Biochemist: The target is a PilZ domain-containing protein from Acidobacteriota, possibly just one domain: MLVGNVILMGDRTSNDDSRGMSVRDRRFCIRYPFASDAVVLDLETGSRTEGVTSDLSMGGIFVCTSKPLPSNTRVRITLTRKDQKLDGLGMVRIVKPRIGMGIEFLDLEQPHYGVLRRWIEQLGKSR

The starting nanobody is: QVQLQESGGGLVQAGGSLRLSCAASGSSISDMILGWYRQAPGKQRELVAHSLSKNFTYYADSVKGRFTISRDNAKNTVYLQMNSLKPEDTAVYYCNAIKETGPEGAAMYWGQGTQVTVSS

Where do they meet?

Structural biologist: On target strands bearing Leu41, Arg48, Arg74, Arg76 and Leu89, plus loop residues including Leu43 and Glu109. All three CDRs and some framework residues take part. Numbering is sequential along each chain, not an antibody scheme. Every structure and shift in binding here is computed, and none is confirmed by measurement.

Biochemist: With the starting nanobody as the running best, does its Ala106Leu + Met108Ser mutant outperform it?

Structural biologist: No, it is predicted to underperform badly, with no reliable pose. In CDR3, Ala106 grazes target Leu41 and Gly46, while Met108 rests on target Glu44 and Thr45. Serine probably covers less of that loop, and leucine may crowd its neighbours.

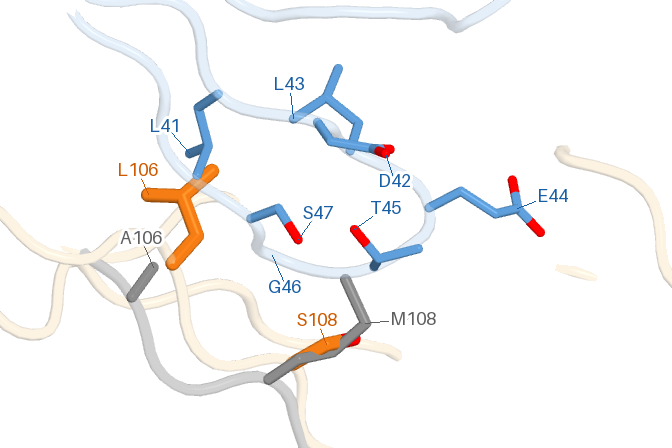
Ala106Leu + Met108Ser overlaid on the earlier pose near target Leu41, Glu44, Thr45 and Gly46, with old side chains gray, new ones orange and target residues blue. Dashes in these pictures mark polar contacts in a single prediction; the description keeps to bonds found in a majority of the models.

Biochemist: How does Leu52Ala + Phe56Leu stack up against the running best?

Structural biologist: Far behind in predicted binding, without a convincing placement. In CDR2, Leu52 lies against target Arg76 and Leu89, and Phe56 against target Gly88 and Asp107 through Glu109. Shrinking both plausibly leaves this patch underfilled.

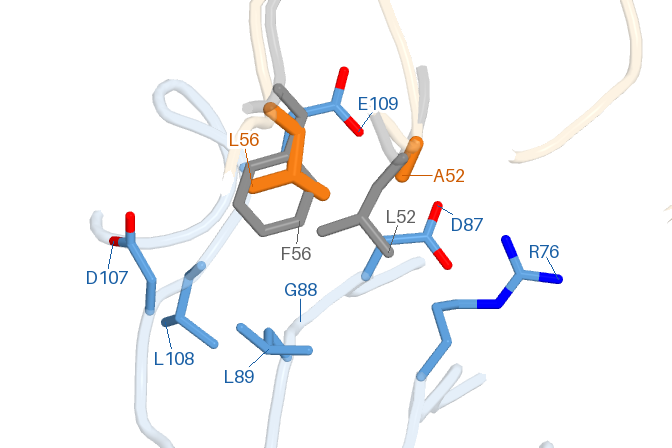
Leu52Ala + Phe56Leu overlaid on the earlier pose near target Arg76, Leu89 and Leu108.

Biochemist: True or false: Phe56Tyr + Ile98Asn would outperform the running best.

Structural biologist: False, it is expected to fall far short, and its pose is uncertain. Tyrosine keeps the ring, but CDR3's Ile98 sits on target Leu43, a greasy partner that may suit asparagine poorly. Either change could be responsible.

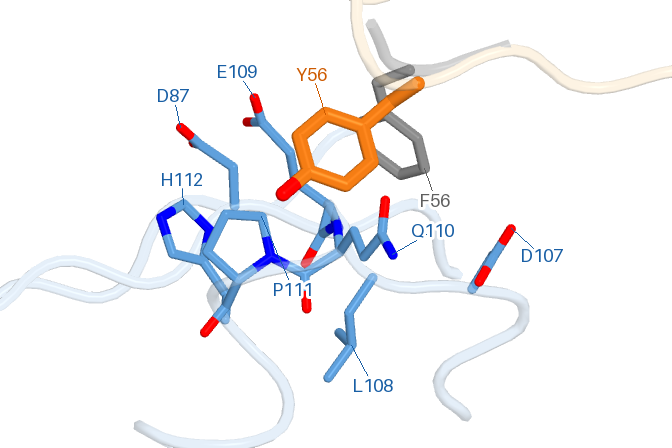
Phe56Tyr overlaid on the earlier pose near target Asp107, Leu108 and Glu109.

Biochemist: Is Ile98Val + Ala106Asn a stronger binder?

Structural biologist: No, it is modelled as much weaker, with no dependable pose. Valine may fall short of target Leu43, and asparagine brings a polar group toward target Leu41, though neither clearly explains so large a drop.

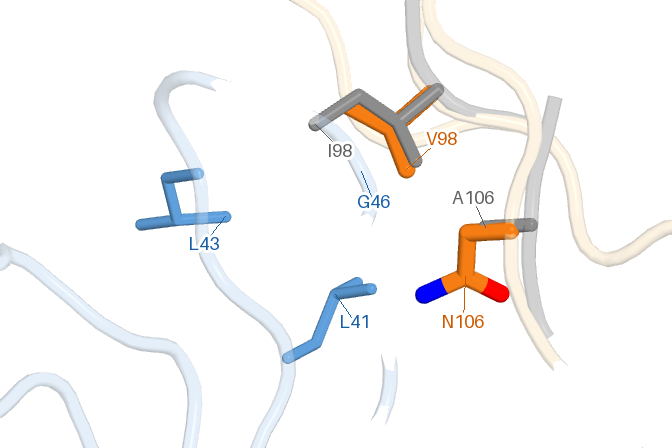
Ile98Val + Ala106Asn overlaid on the earlier pose near target Leu41, Leu43 and Gly46.

Biochemist: Would Gly105Ile + Ala106Gly lose grip?

Structural biologist: Yes, the predicted grip loosens sharply, and no clear pose emerges. Gly105 only brushes target Arg48, and Ala106 is similarly peripheral, so contacts explain little. Moving a glycine and adding a branched side chain might reshape CDR3.

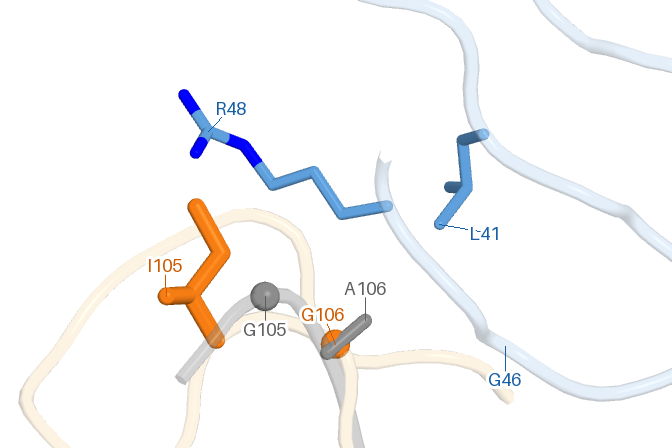
Gly105Ile + Ala106Gly overlaid on the earlier pose near target Leu41, Gly46 and Arg48.

Biochemist: Does Tyr58Leu + Met108Gln outperform the running best?

Structural biologist: No, it is computed to do far worse and cannot be placed reliably. CDR2's Tyr58 covers target Leu89 and Leu106. Leucine offers less surface there, while glutamine makes the contact with target Glu44 and Thr45 more polar; both could cost packing.

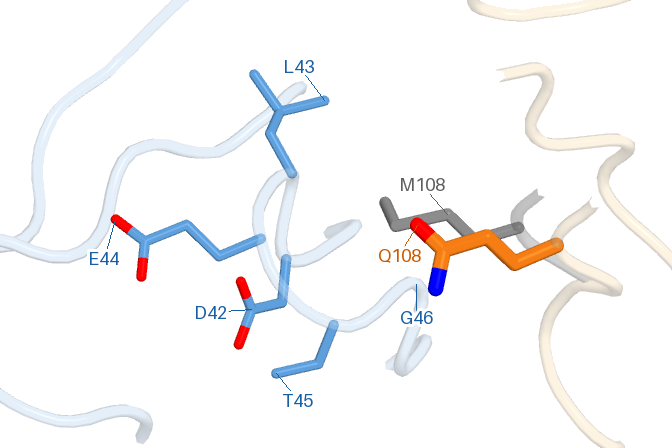
Met108Gln near target Glu44 and Thr45.

Biochemist: How does Ser53Trp + Phe56Leu stack up?

Structural biologist: Far behind in the prediction, with its position unresolved. CDR2's Ser53 hydrogen-bonds to target Glu109. Tryptophan removes that hydroxyl and adds considerable bulk, while leucine gives up the ring at nanobody position 56.

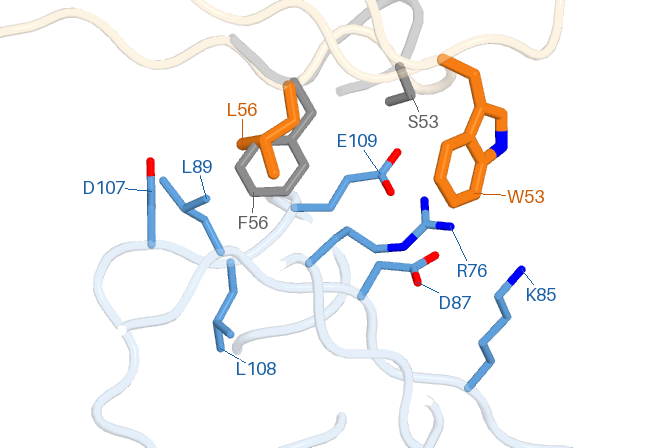
Ser53Trp + Phe56Leu overlaid on the earlier pose near target Asp87, Leu108 and Glu109.

Biochemist: True or false: His50Asn + Leu52Glu would outperform the running best.

Structural biologist: False, predicted binding is far poorer, with no trustworthy pose. CDR2's His50 touches target Leu43 and hydrogen-bonds to target Arg74. Asparagine may lose that fit. Glutamate looks attractive beside target Arg76, but would also put charge against target Leu89.

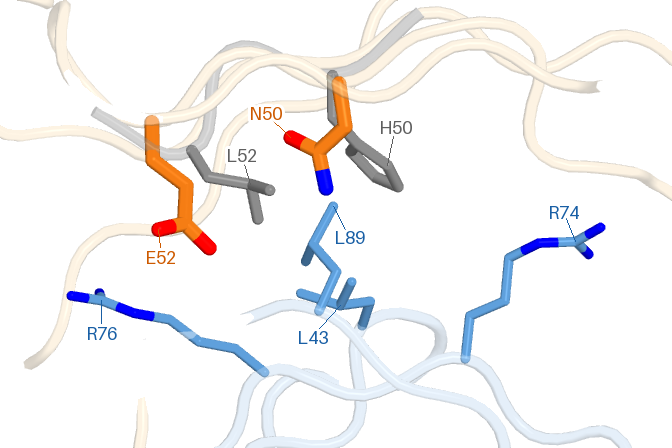
His50Asn + Leu52Glu near target Leu43, Arg74, Arg76 and Leu89.

Biochemist: Is Ile33Leu + Ser53Phe a stronger binder?

Structural biologist: No, it is expected to be much weaker, again lacking a firm pose. CDR1's Ile33 fits against target Leu43 and Arg76, where leucine's different branching may matter. Phenylalanine cannot replace serine's hydrogen bond to target Glu109.

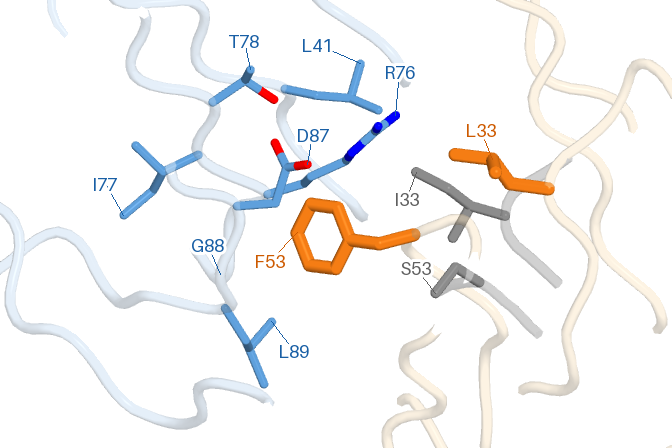
Ile33Leu + Ser53Phe near target Arg76, Asp87 and Leu89.

Biochemist: Would Lys99Leu + Glu100Asp lose grip?

Structural biologist: No, its predicted grip tightens, and it becomes the running best. In CDR3, Glu100 forms a salt bridge with target Arg76, whereas the shorter Asp100 pairs with target Arg48. Nanobody Met108 also gains contact with target Gly46. Neither lysine nor leucine at 99 steadily touches the target, but that change could help by shaping the loop.

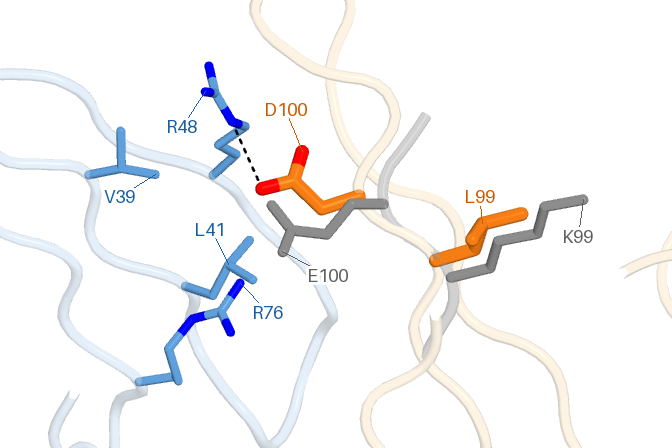
Lys99Leu + Glu100Asp near target Arg48 and Arg76.

Biochemist: Does Pro103Glu + Met108Leu outperform this new running best?

Structural biologist: No, they are predicted to perform alike, so neither change is kept. CDR3's Pro103 skims target Arg48 and Glu50, and glutamate skims only the arginine. Leucine retains target Thr45 but loses Glu44 and Gly46, so some of methionine's reach seems dispensable.

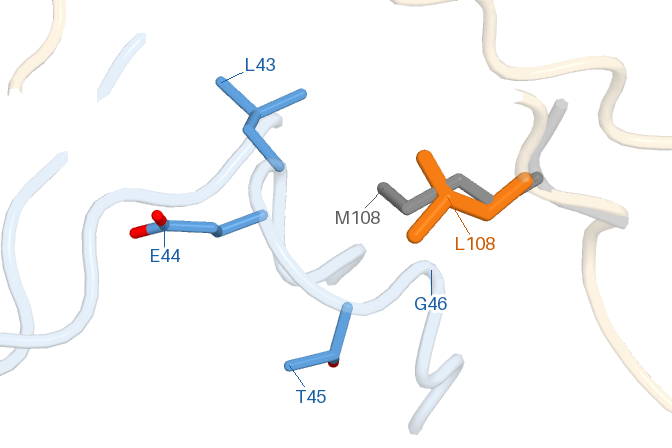
Met108Leu near target Glu44, Thr45 and Gly46.

Biochemist: How does His50Ile + Gly102Trp stack up?

Structural biologist: Far behind in modelled binding, with no credible placement. Isoleucine cannot reproduce His50's hydrogen bond to target Arg74. In CDR3, Gly102 bonds through its backbone to target Arg48, an approach that tryptophan might obstruct.

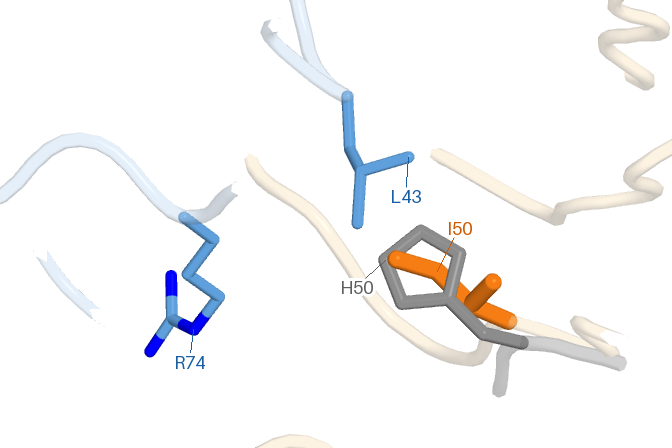
His50Ile near target Leu43 and Arg74.

Biochemist: True or false: Phe56Met + Asp100Glu would outperform the running best.

Structural biologist: False, the prediction is a tie, and the running best stays. Methionine reaches the same target residues as phenylalanine, so a ring seems optional. Glu100 loses the bridge to target Arg48 and merely grazes target Leu41. Nanobody Met108 leaves target Gly46, while Tyr58 gains target Arg74. The tie cautions against crediting the earlier gain to aspartate alone.

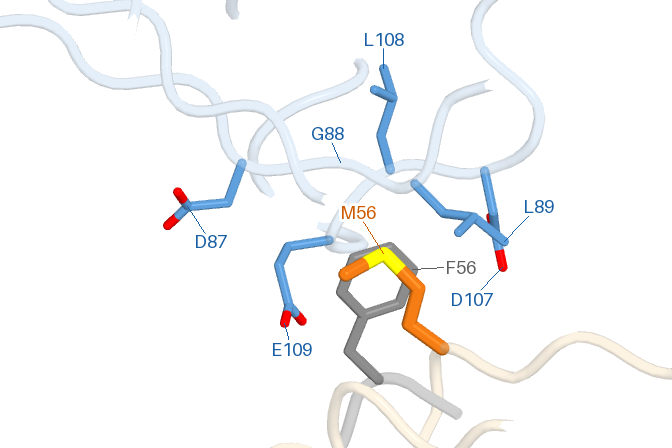
Phe56Met near target Gly88, Leu89 and Leu108.

Biochemist: Is Met32Tyr + Phe56Trp a stronger binder?

Structural biologist: Yes, it is predicted to be stronger, and both changes carry forward. Trp56 gives up target Leu89 but adds contact with target Arg76 and Asp87 and a hydrogen bond to target Asp107, plausibly using its broader ring and NH group. Nanobody Ala106 now sits on target Gly46, bonded backbone to backbone. CDR1 position 32 has no steady contact before or after, though an indirect contribution is possible.

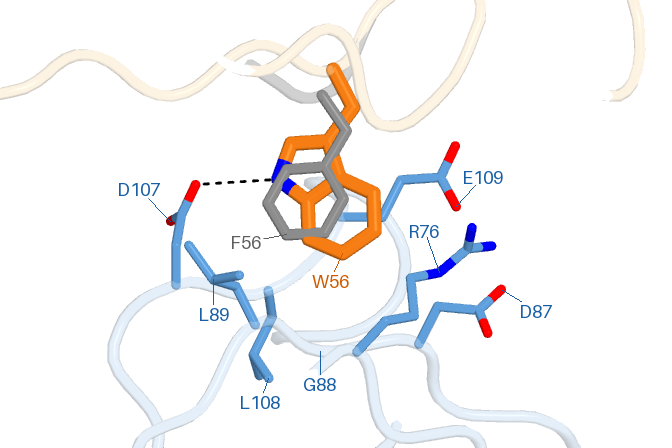
Phe56Trp near target Arg76, Asp87 and Asp107.

Biochemist: Would Pro103Glu + Gly105Gln lose grip?

Structural biologist: No, the computed grip tightens, making this the running best. Where glycine hardly touched, Gln105 lies on target Gly46 and hydrogen-bonds to the backbone of target Thr45. Nanobody Glu104 gains a backbone-to-backbone bond with target Arg48, which Glu103 only brushes. CDR3 seems better seated along this strand, though the credit cannot be divided.

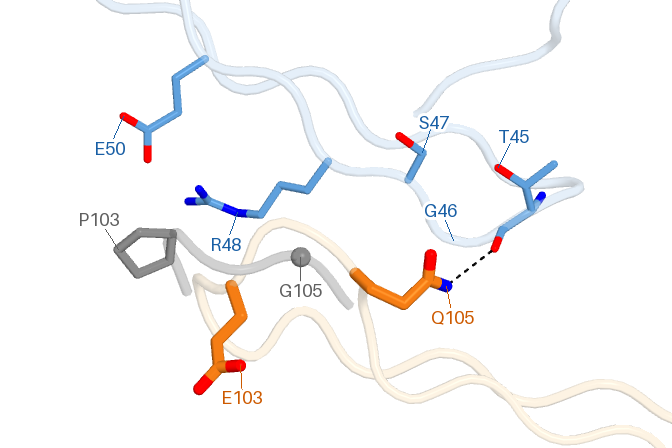
Pro103Glu + Gly105Gln near target Thr45, Gly46 and Arg48.

Biochemist: Does His50Asp + Met108Ser outperform the running best?

Structural biologist: No, it is predicted to underperform. Asp50 forms a salt bridge with target Arg74 but loses histidine's packing on it and on target Leu43. Ser108 scarcely reaches target Glu44 and Thr45, and Gln105 comes off target Gly46. Nanobody Leu52, Asp100 and Trp110 gain contacts with target Leu43, Arg76 and Glu44 respectively, but apparently these cannot repay the lost packing.

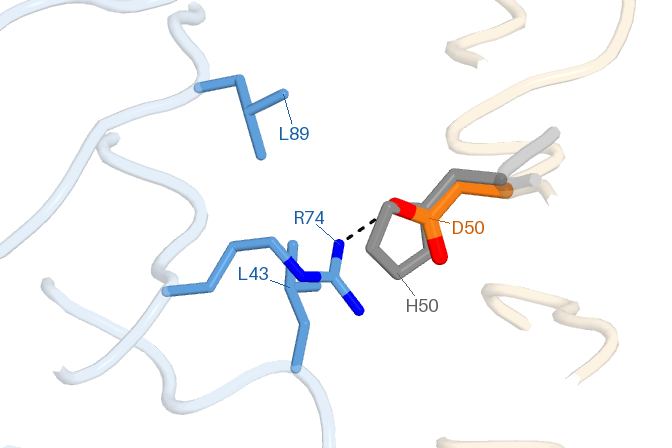
His50Asp near target Leu43 and Arg74.

Biochemist: How does Gly102Trp + Met108Glu stack up?

Structural biologist: Far behind in expected binding, with no settled pose. Tryptophan again threatens the backbone bond to target Arg48, and glutamate could be repelled by target Glu44, against which methionine packs.

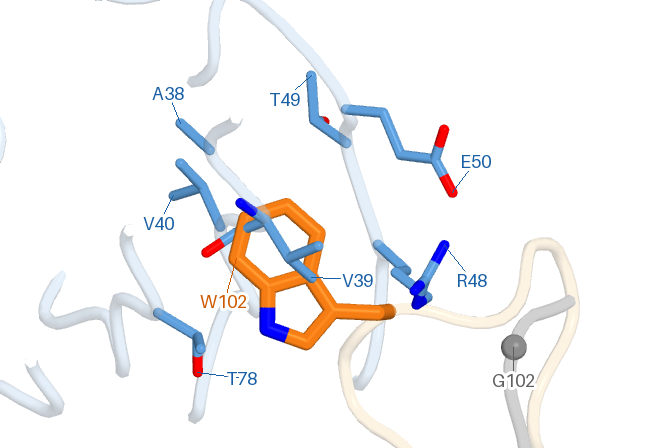
Gly102Trp overlaid on the earlier pose near target Val39, Arg48 and Glu50.

Biochemist: True or false: Leu52Tyr + Ala106Gln would outperform the running best.

Structural biologist: False, it is predicted to do far worse. Tyr52 still touches target Leu89, and Gln106 keeps its hold on target Gly46 while adding target Leu41 and Arg48. Yet nanobody Ile33 loses target Leu43, Ser53 its bond to target Glu109, and Gln105 its packing on target Gly46. The extra bulk may push the rest of the interface out of place.

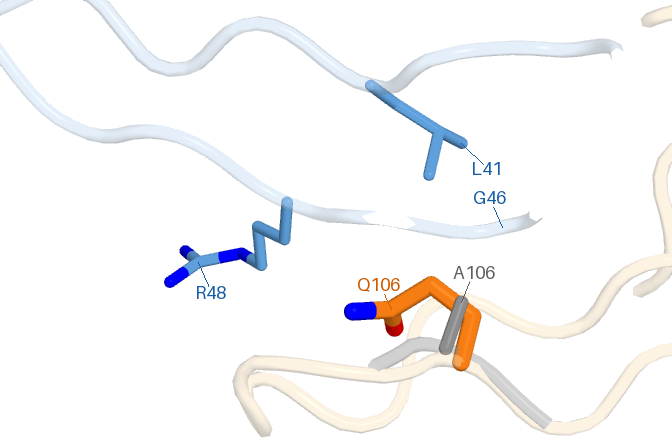
Ala106Gln near target Leu41, Gly46 and Arg48.

Biochemist: Which design is best overall?

Structural biologist: The one carrying Met32Tyr + Phe56Trp + Lys99Leu + Glu100Asp + Pro103Glu + Gly105Gln. It is predicted to bind far better than the start, with a confidently modelled interface: QVQLQESGGGLVQAGGSLRLSCAASGSSISDYILGWYRQAPGKQRELVAHSLSKNWTYYADSVKGRFTISRDNAKNTVYLQMNSLKPEDTAVYYCNAILDTGEEQAAMYWGQGTQVTVSS

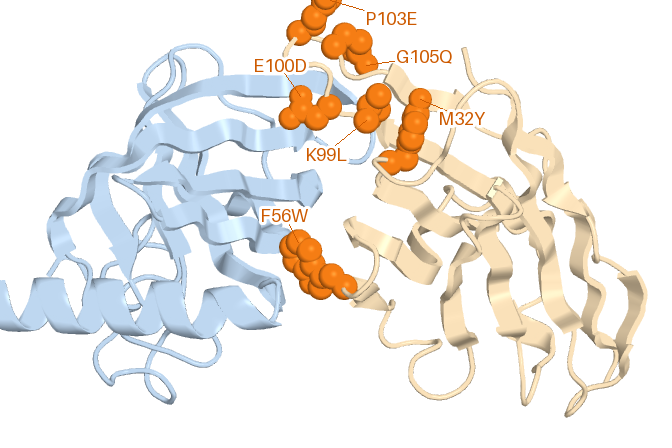
The whole final complex, with the target pale blue, the nanobody pale orange and side chains that differ from the start as orange spheres.

Biochemist: What does this target want from a binder?

Structural biologist: The changes came in pairs, so single-position preferences are inferences. The predictions favor covering target Leu43 with nanobody Ile33, His50 and Ile98, and target Leu89 with Leu52 and Tyr58, while framework Tyr37 bonds to target Leu43's backbone and Leu47 rests on target Arg74. They favor a small hydrogen-bonding side chain at nanobody position 53 for target Glu109, and a large one at 56, with tryptophan also bonding to target Asp107.

In CDR3 they favor close backbone contact with target Gly46 and Arg48, with aspartate at 100, glycine at 102, glutamine at 105, alanine at 106, and methionine or perhaps leucine at 108. They disfavor bulk at nanobody positions 53, 102 and 106, polar side chains at 98 and 108, and trading snug packing for a charge that merely faces an arginine.